# Designing a minibinder against a Capnocytophaga major tail protein

The target is the major tail protein from Capnocytophaga, and the binder is a 78-residue minibinder.

Target sequence: MAKEIRTFGLKALRFGAVKEDGTAPKTSEMEELVRTKRDTCKISEDETQTTPLYCDQEDDPIEIFKGEKGEKTIEVDTFDYNPETLKKLKGGTVTQIEEDSQQLKVWSESTTGEDIYKSVELETRTGVKFRFPKCLVLAKLDAEFKREEVLLLRLKIKPVSPANGKPAVLIVSKAE

Starting binder: HAPPPPFPPPPPPDPDGYDLRLVFPLDPDRPPYNRPYFELYDPETGRWYRFYLGDPDPDFRRFFRRLFDRYYRYRYRR

A model of the two together, with the target as the first chain:
């Protein structure tokens, strides 16, 4: 029964604060994660029924029909590993120090391991928006240590139940 | 060539544990101060190691890769 995933073209991935009423923020209230690595965005779900929703990312959004509850995971990689993004998505601290009259910004990994929750909006290249009002965000720095290496931030995003019994996922139709 | 090390990093909270930093120079016009680098504390040697992305020495890249892998096992073994 392990089940499956769909990869698709990602236009934008956005993060915002988790709202106390359990609703999702508007697109304008979120910050876009830039430099997502092409072909790394995928959604997987554990399910006994199988069939992913029929939507080859072209047609209009379809309704999601719930069969068995399965854990959803959104995975994506980004080249945007600046210190503010690291603190926002991975935690830890950012400090500024001086060395040889130069200012340095230092991100230090957290020793406490506190969980990070964000509201997430995922927009496909076809204009469909998936909104997840509350997600656990797990981030890992990944480097291959090659000569021409660009550091990646690998994200696993796990939707959870938001407050007030609100839906864990919303689909917004493509805007006009 | 590497920039001089910063002021001695503070001791890690657990000297028997690993500690990872990513350092971002704020002077984009002054190599090597214009590229980020890792600083990783290895409790087995009691030393900090500094790695600039794209280091040309393949032996040091492999060494740091192994150290980095040990850090990740330490940090995320639970």
């Amino acid at each position: 029964m392990a089940k499956e995933i769909r990869t698709f073209g990602l236009k934008a991935l956005r993060f915002g604060a988790v709202k106390e009423d359990g609703t999702a923020p508007k697109t304008s209230e979120m910050e876009e994660l830039v430099r997502t690595k092409r072909d790394t965005c995928k959604i997987s779900e554990d399910e006994t029924q199988t069939t992913p929703l029929y939507c080859d990312q072209e047609d209009d959004p379809i309704e999601i029909f719930k069969g068995e509850k399965g854990e959803k995971t959104i995975e994506v990689d980004t080249f945007d590993y600046n210190p503010e993004t690291l603190k926002k998505l991975k935690g830890g601290t950012v400090t500024q120090i001086e060395e040889d009259s130069q200012q340095l910004k230092v991100w230090s990994e957290s020793t406490t391991g506190e969980d990070i929750y964000k509201s997430v909006e995922l927009e496909t290249r076809t204009g469909v928006k998936f909104r997840f009002p509350k997600c656990l965000v797990l981030a890992k720095l990944d480097a291959e240590f090659k000569r021409e290496e660009v550091l990646l931030l690998r994200l696993k995003i796990k939707p959870v139940s938001p407050a007030n019994g609100k839906p864990a996922v919303l689909i917004v139709s493509k805007a006009e | 060539h590497a920039p001089p090390p910063p002021f001695p990093p503070p001791p890690p909270p657990d000297p028997d544990g690993y500690d990872l930093r990513l350092v971002f120079p704020l002077d984009p016009d002054r190599p090597p101060y214009n590229r980020p680098y890792f600083e990783l504390y290895d409790p087995e040697t009691g030393r900090w190691y500094r790695f600039y992305l794209g280091d040309p020495d393949p032996d040091f890249r492999r060494f740091f890769r192994r150290l980095f892998d040990r850090y990740y096992r330490y940090r995320y073994r639970r």

The site centres on a target strand around K105 and W107, which pairs with the binder's first strand through backbone hydrogen bonds. Nearby, the binder's helix lies against target K140, L141 and the loop residue F145.

Every structure and outcome here is computed by a prediction model rather than measured in an experiment. Each design adds replacements to the current lead, the best binder so far, and is compared with it.

## R65->V

Binder R65, in the helix, rests against target F145 and hydrogen-bonds to the A143 backbone. With valine there, the modelled interface deteriorates, and the starting binder remains the current lead.

V65 still touches F145, but its side chain cannot donate a hydrogen bond. Binder R61 also loses its bond to the same target loop, so weaker polar anchoring is the likely cause.

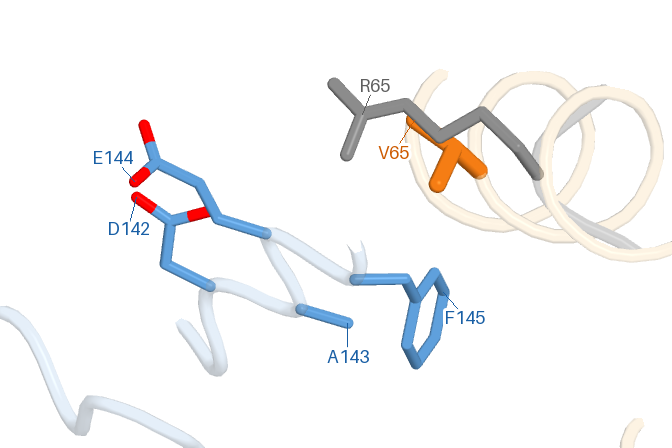
R65->V beside target A143 and F145, with the old side chain gray, the new one orange and target residues blue. Dashes in these pictures mark polar contacts in a single prediction; the discussion ignores those that don't recur across predictions.

## P6->A + Y72->F

Binder loop residue P6 grazes target E99, while Y72, in the helix, contacts target K140 and hydrogen-bonds to the L141 backbone. The pair is predicted to destabilize the complex and is dropped.

A6 has no lasting contact, and F72 lies against K140 and L141 without the bond. The missing hydroxyl may be responsible, though neither replacement is tested alone.

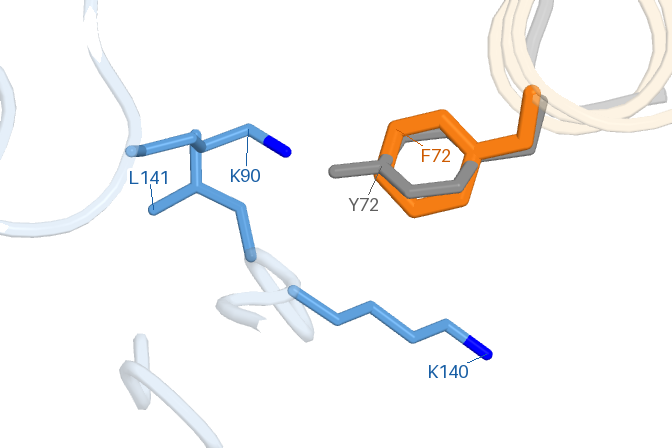
Y72->F near target K90, K140 and L141.

## R21->K + D27->Q

On the binder's first strand, R21 lies across target V106 and S108; in the following loop, D27 meets target Q102. This design is expected to enhance affinity and becomes the current lead.

K21 keeps the same partners, and Q27 only brushes target S101, Q102 and Q103. These contacts do not explain the gain.

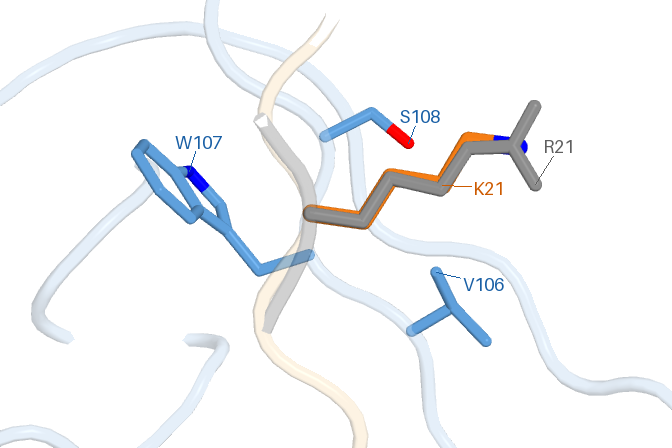
R21->K beside target V106, W107 and S108.

## F68->W

The binder's helix presents F68 to target F145. The modelled interface improves with tryptophan, which is carried forward.

W68 reaches target L141 as well as F145. Its larger ring probably covers this hydrophobic patch more fully, and as the only replacement it earns the credit.

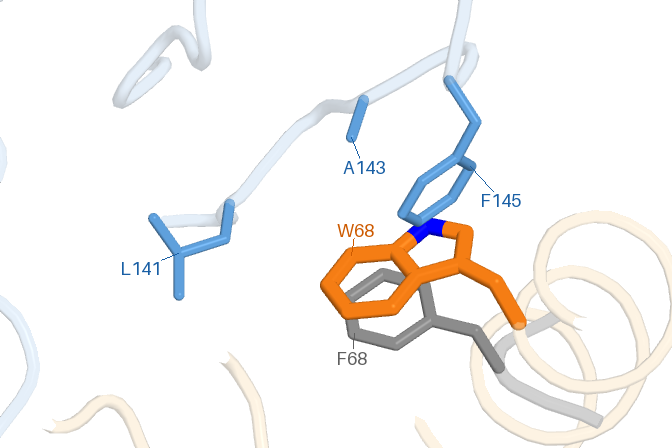
F68->W among target L141, A143 and F145.

## K21->L + L22->K + Y76->F

Binder K21 touches target V106 and S108, and L22 pairs with the target's W107 backbone and contacts L151. In the helix, Y76 hydrogen-bonds to target K90 and leans on K140. Together the replacements are predicted to destabilize the complex severely, and none is kept.

The binder can no longer be placed reliably, so new contacts are unknown. A charge in the hydrophobic surroundings of position 22 and the lost Y76 hydroxyl are both plausible causes.

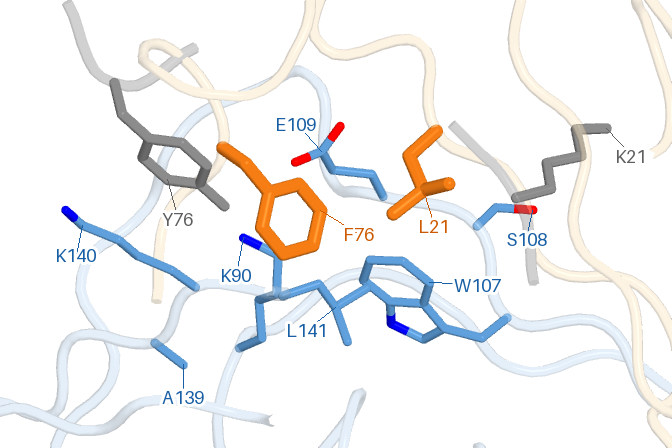
Y76->F and K21->L, overlaid on the earlier pose, near target K90, S108 and K140.

## F24->D + F38->T + Y76->E

Binder F24 nestles against target Y81, N82 and P83 while pairing with the K105 backbone. F38, on the second strand, touches target F145 and L151, and Y76 meets target K90 and K140. Expected affinity falls sharply, so the current lead stands.

No dependable binding arrangement emerges. Exchanging aromatic rings for smaller polar or acidic groups probably removes too much packing, but the blame cannot be divided.

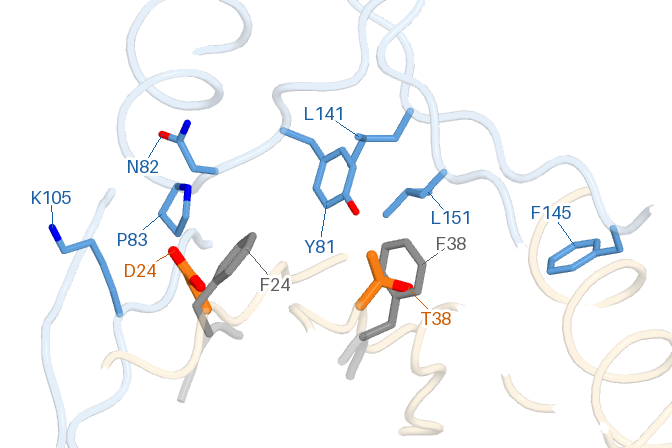
F24->D and F38->T with target Y81, P83, F145 and L151.

## L26->I + Q27->L + F51->Y

Binder L26 contacts target Q96 and Q103 through K105, and Q27 skims the area around target Q102. F51, on the third strand, touches target F145. The modelled interface is about as good as before, and the design is not adopted.

I26 retains only Q103, including their backbone bond, L27 stays peripheral, and Y51 still meets F145. These positions appear to allow some variation.

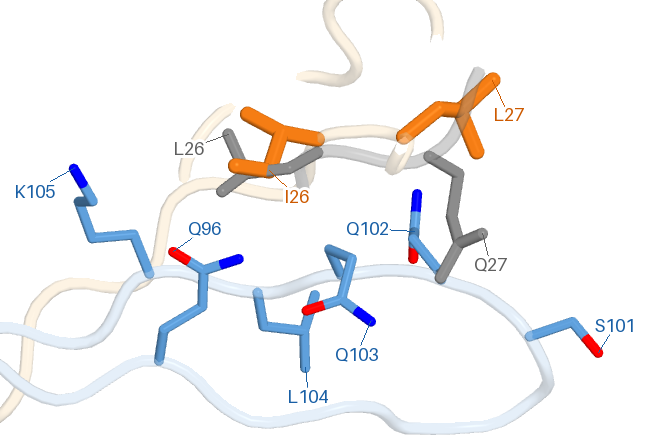
L26->I and Q27->L near target Q96, Q102 and Q103.

## K21->S + F24->Y

Binder K21 sits over target V106 and S108, and F24 against target Y81 through P83. Predicted stability hardly changes, leaving the current lead in place.

S21 hydrogen-bonds to S108, while Y24 preserves the old ring's contacts. A long, positive side chain therefore seems dispensable at position 21.

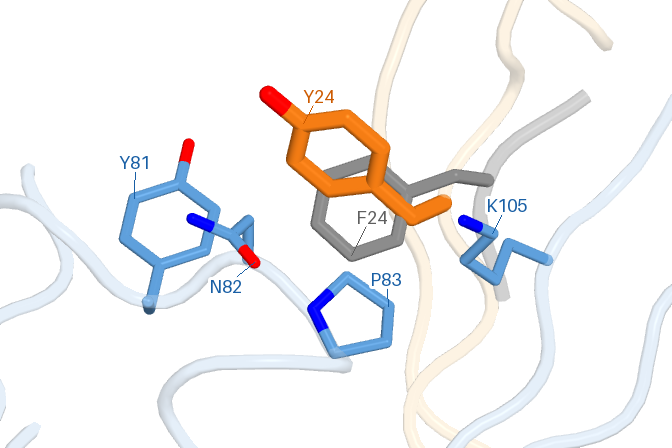
F24->Y beside target Y81, N82, P83 and K105.

## L20->A + Y37->N + F38->L

On the binder's first strand, L20 touches target W107 and E109 and pairs with the E109 backbone. On the second, Y37 grazes target L104 and F38 contacts target F145 and L151. The modelled interface deteriorates greatly, and the design is discarded.

A20 keeps only the backbone bond, while N37 and L38 make no lasting contact. Strand pairing probably needs side-chain packing around it.

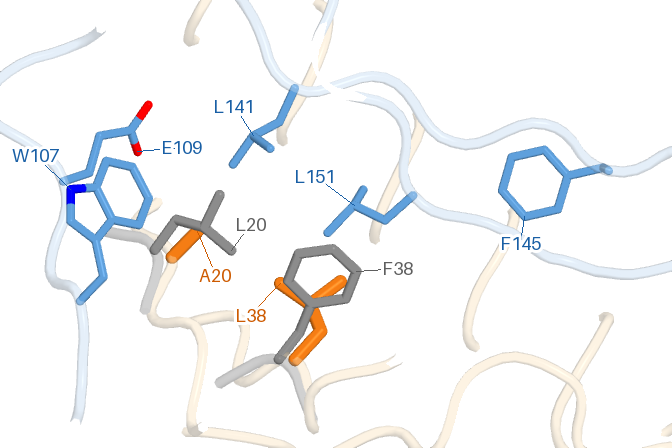
L20->A and F38->L with target W107, E109, F145 and L151.

## P6->R + F7->R + F51->Y

In the current lead, loop residue P6 has no stable target partner, F7 rests on target E99, and F51 touches target F145. The combination is predicted to stabilize the complex, and all three replacements carry forward.

R7 contacts target I97 and engages E99 through a salt bridge and a backbone hydrogen bond. R6 brushes E99, and Y51 stays on F145. Positive charge beside this acidic stretch may help, particularly as F51->Y appeared earlier in a neutral design, but no replacement is isolated.

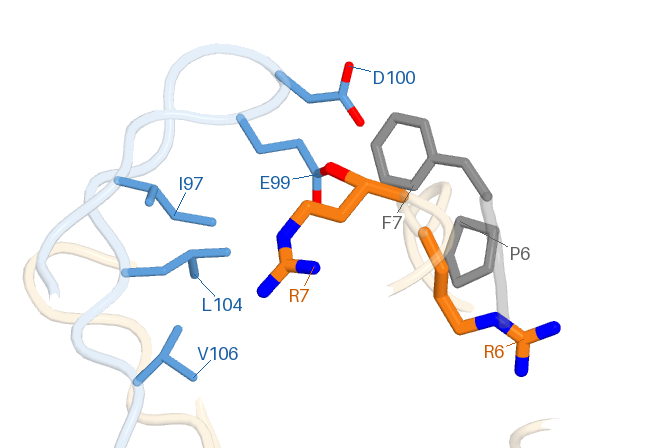
F7->R and P6->R near target I97, E99 and D100.

## F24->I + P31->S

Binder F24 covers target Y81 through P83, whereas loop residue P31 makes no regular contact. Expected affinity stays about level, and neither replacement is retained.

I24 holds Y81, P83 and the backbone bond to target K105, suggesting that an aliphatic group can serve here. S31 remains free. Binder R7 loses its salt bridge, which cautions against giving that interaction too much weight.

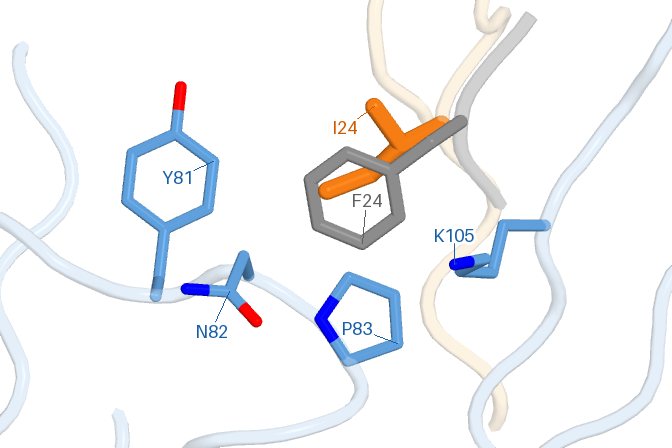
F24->I beside target Y81, N82, P83 and K105.

## V23->W + G54->R + Y76->E

Binder V23, on the first strand, contacts target L104 and V106. Loop residue G54 lightly touches target K146, R147 and E149, and Y76 engages target K90 and K140. These replacements are expected to reduce affinity greatly and are dropped.

W23 adds target I97, and R54 meets R147 and bonds to the E149 backbone, but E76 loses contact despite the nearby lysines. Every design replacing Y76 fares much worse, making its loss a likely cause, although it is never changed alone.

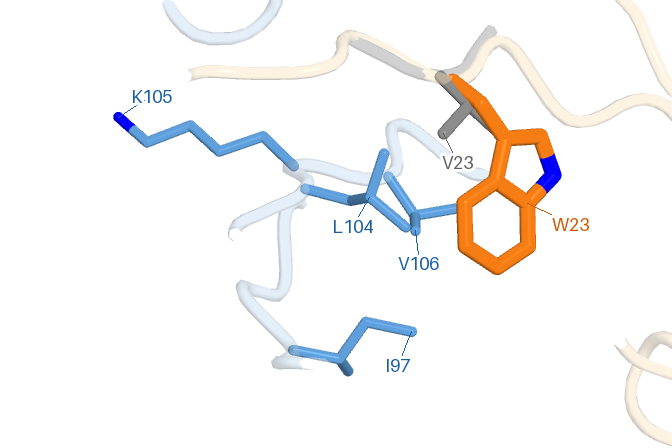
V23->W among target I97, L104 and V106.

## P31->S + D69->E

Neither binder P31 nor the helix residue D69 consistently touches the target. The modelled interface is essentially unchanged, and the current lead stays.

S31 and E69 also lack steady partners, which probably explains the indifference.

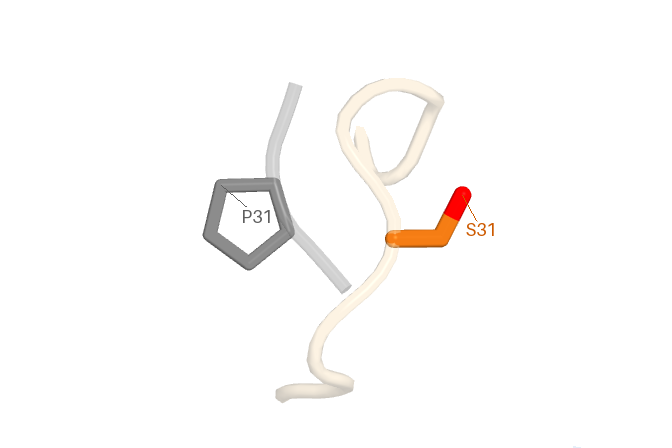
P31->S, with the old binder overlaid on the new pose and no target residue close enough to draw.

## L22->I

Binder L22 pairs with the backbone of target W107. Isoleucine is predicted to destabilize the complex, so leucine remains.

I22 keeps the bond and adds packing against target W107 and L141, yet binder L20 and Y71 stop packing against target E109. Branching close to the backbone may shift the strand enough to disturb its neighbours.

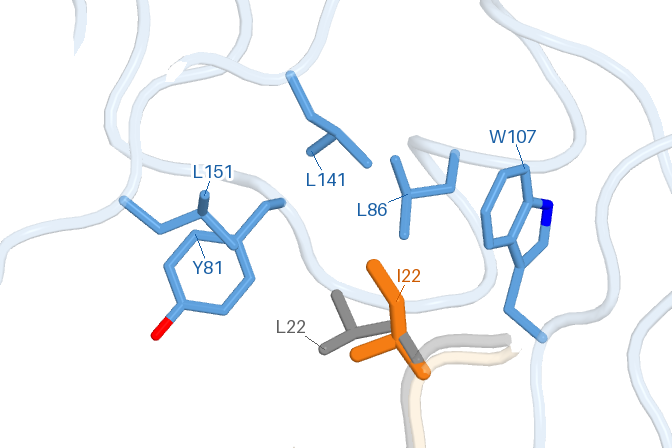
L22->I near target W107, L141 and L151.

## L20->K + K21->R + D55->L

Binder L20 lies against target W107 and E109, K21 contacts target V106 and bonds to S108, and loop residue D55 grazes target R147. A large deterioration of the modelled interface follows, and the design is set aside.

The prediction gives no trustworthy placement. Since the starting binder accommodates R21, suspicion falls on the charge introduced beside W107, though D55->L may contribute.

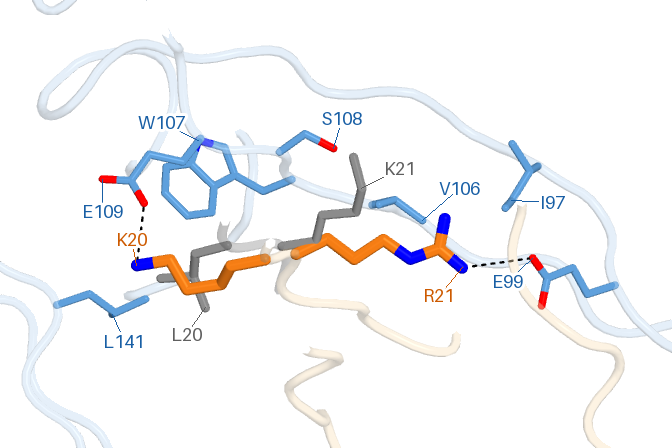
K21->R and L20->K with target V106, W107, S108 and E109.

## P31->S + F38->L

Binder P31 has no regular target contact, and F38 now touches target L151. Little change in affinity is expected, and the current lead is kept.

S31 stays unengaged, and L38 only skims target F145 and L151. This tolerance suggests that the earlier loss involving F38->L owed more to L20->A, Y37->N or the combination.

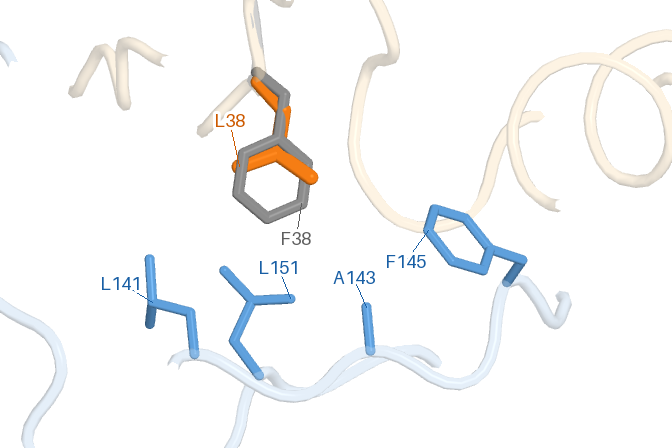
F38->L near target L141, F145 and L151.

## The resulting binder

The best design carries P6->R + F7->R + R21->K + D27->Q + F51->Y + F68->W. Its modelled interface improves greatly on the start and is predicted with confidence.

Final binder: HAPPPRRPPPPPPDPDGYDLKLVFPLQPDRPPYNRPYFELYDPETGRWYRYYLGDPDPDFRRFFRRLWDRYYRYRYRR

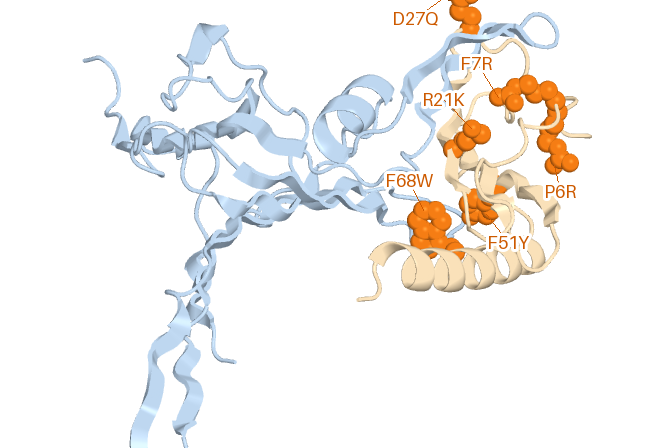
The whole final complex, with the target pale blue, the binder pale orange and side chains that differ from the start as orange spheres.

## What this target wants

The predictions favor a binder strand that pairs with the target backbone from Q103 to E109, supported by hydrophobic side chains. Leucine suits binder positions 20 and 22, while position 24 accepts phenylalanine, tyrosine or isoleucine. Designs with charge at these positions fare badly, and even isoleucine is disfavored at 22.

On the helix, the best-supported preferences are tryptophan at 68, covering target L141 and F145, and arginine over valine at 65. Evidence from combined replacements also favors keeping tyrosines at 72 and 76, which hydrogen-bond to the target's L141 backbone and K90, respectively.

Arginines at binder positions 6 and 7 may help near target E99, whereas positions 31 and 69 seem to matter little. Above all, the predictions discourage giving up the strand's hydrophobic packing or the helix's tyrosine anchors for extra contacts elsewhere.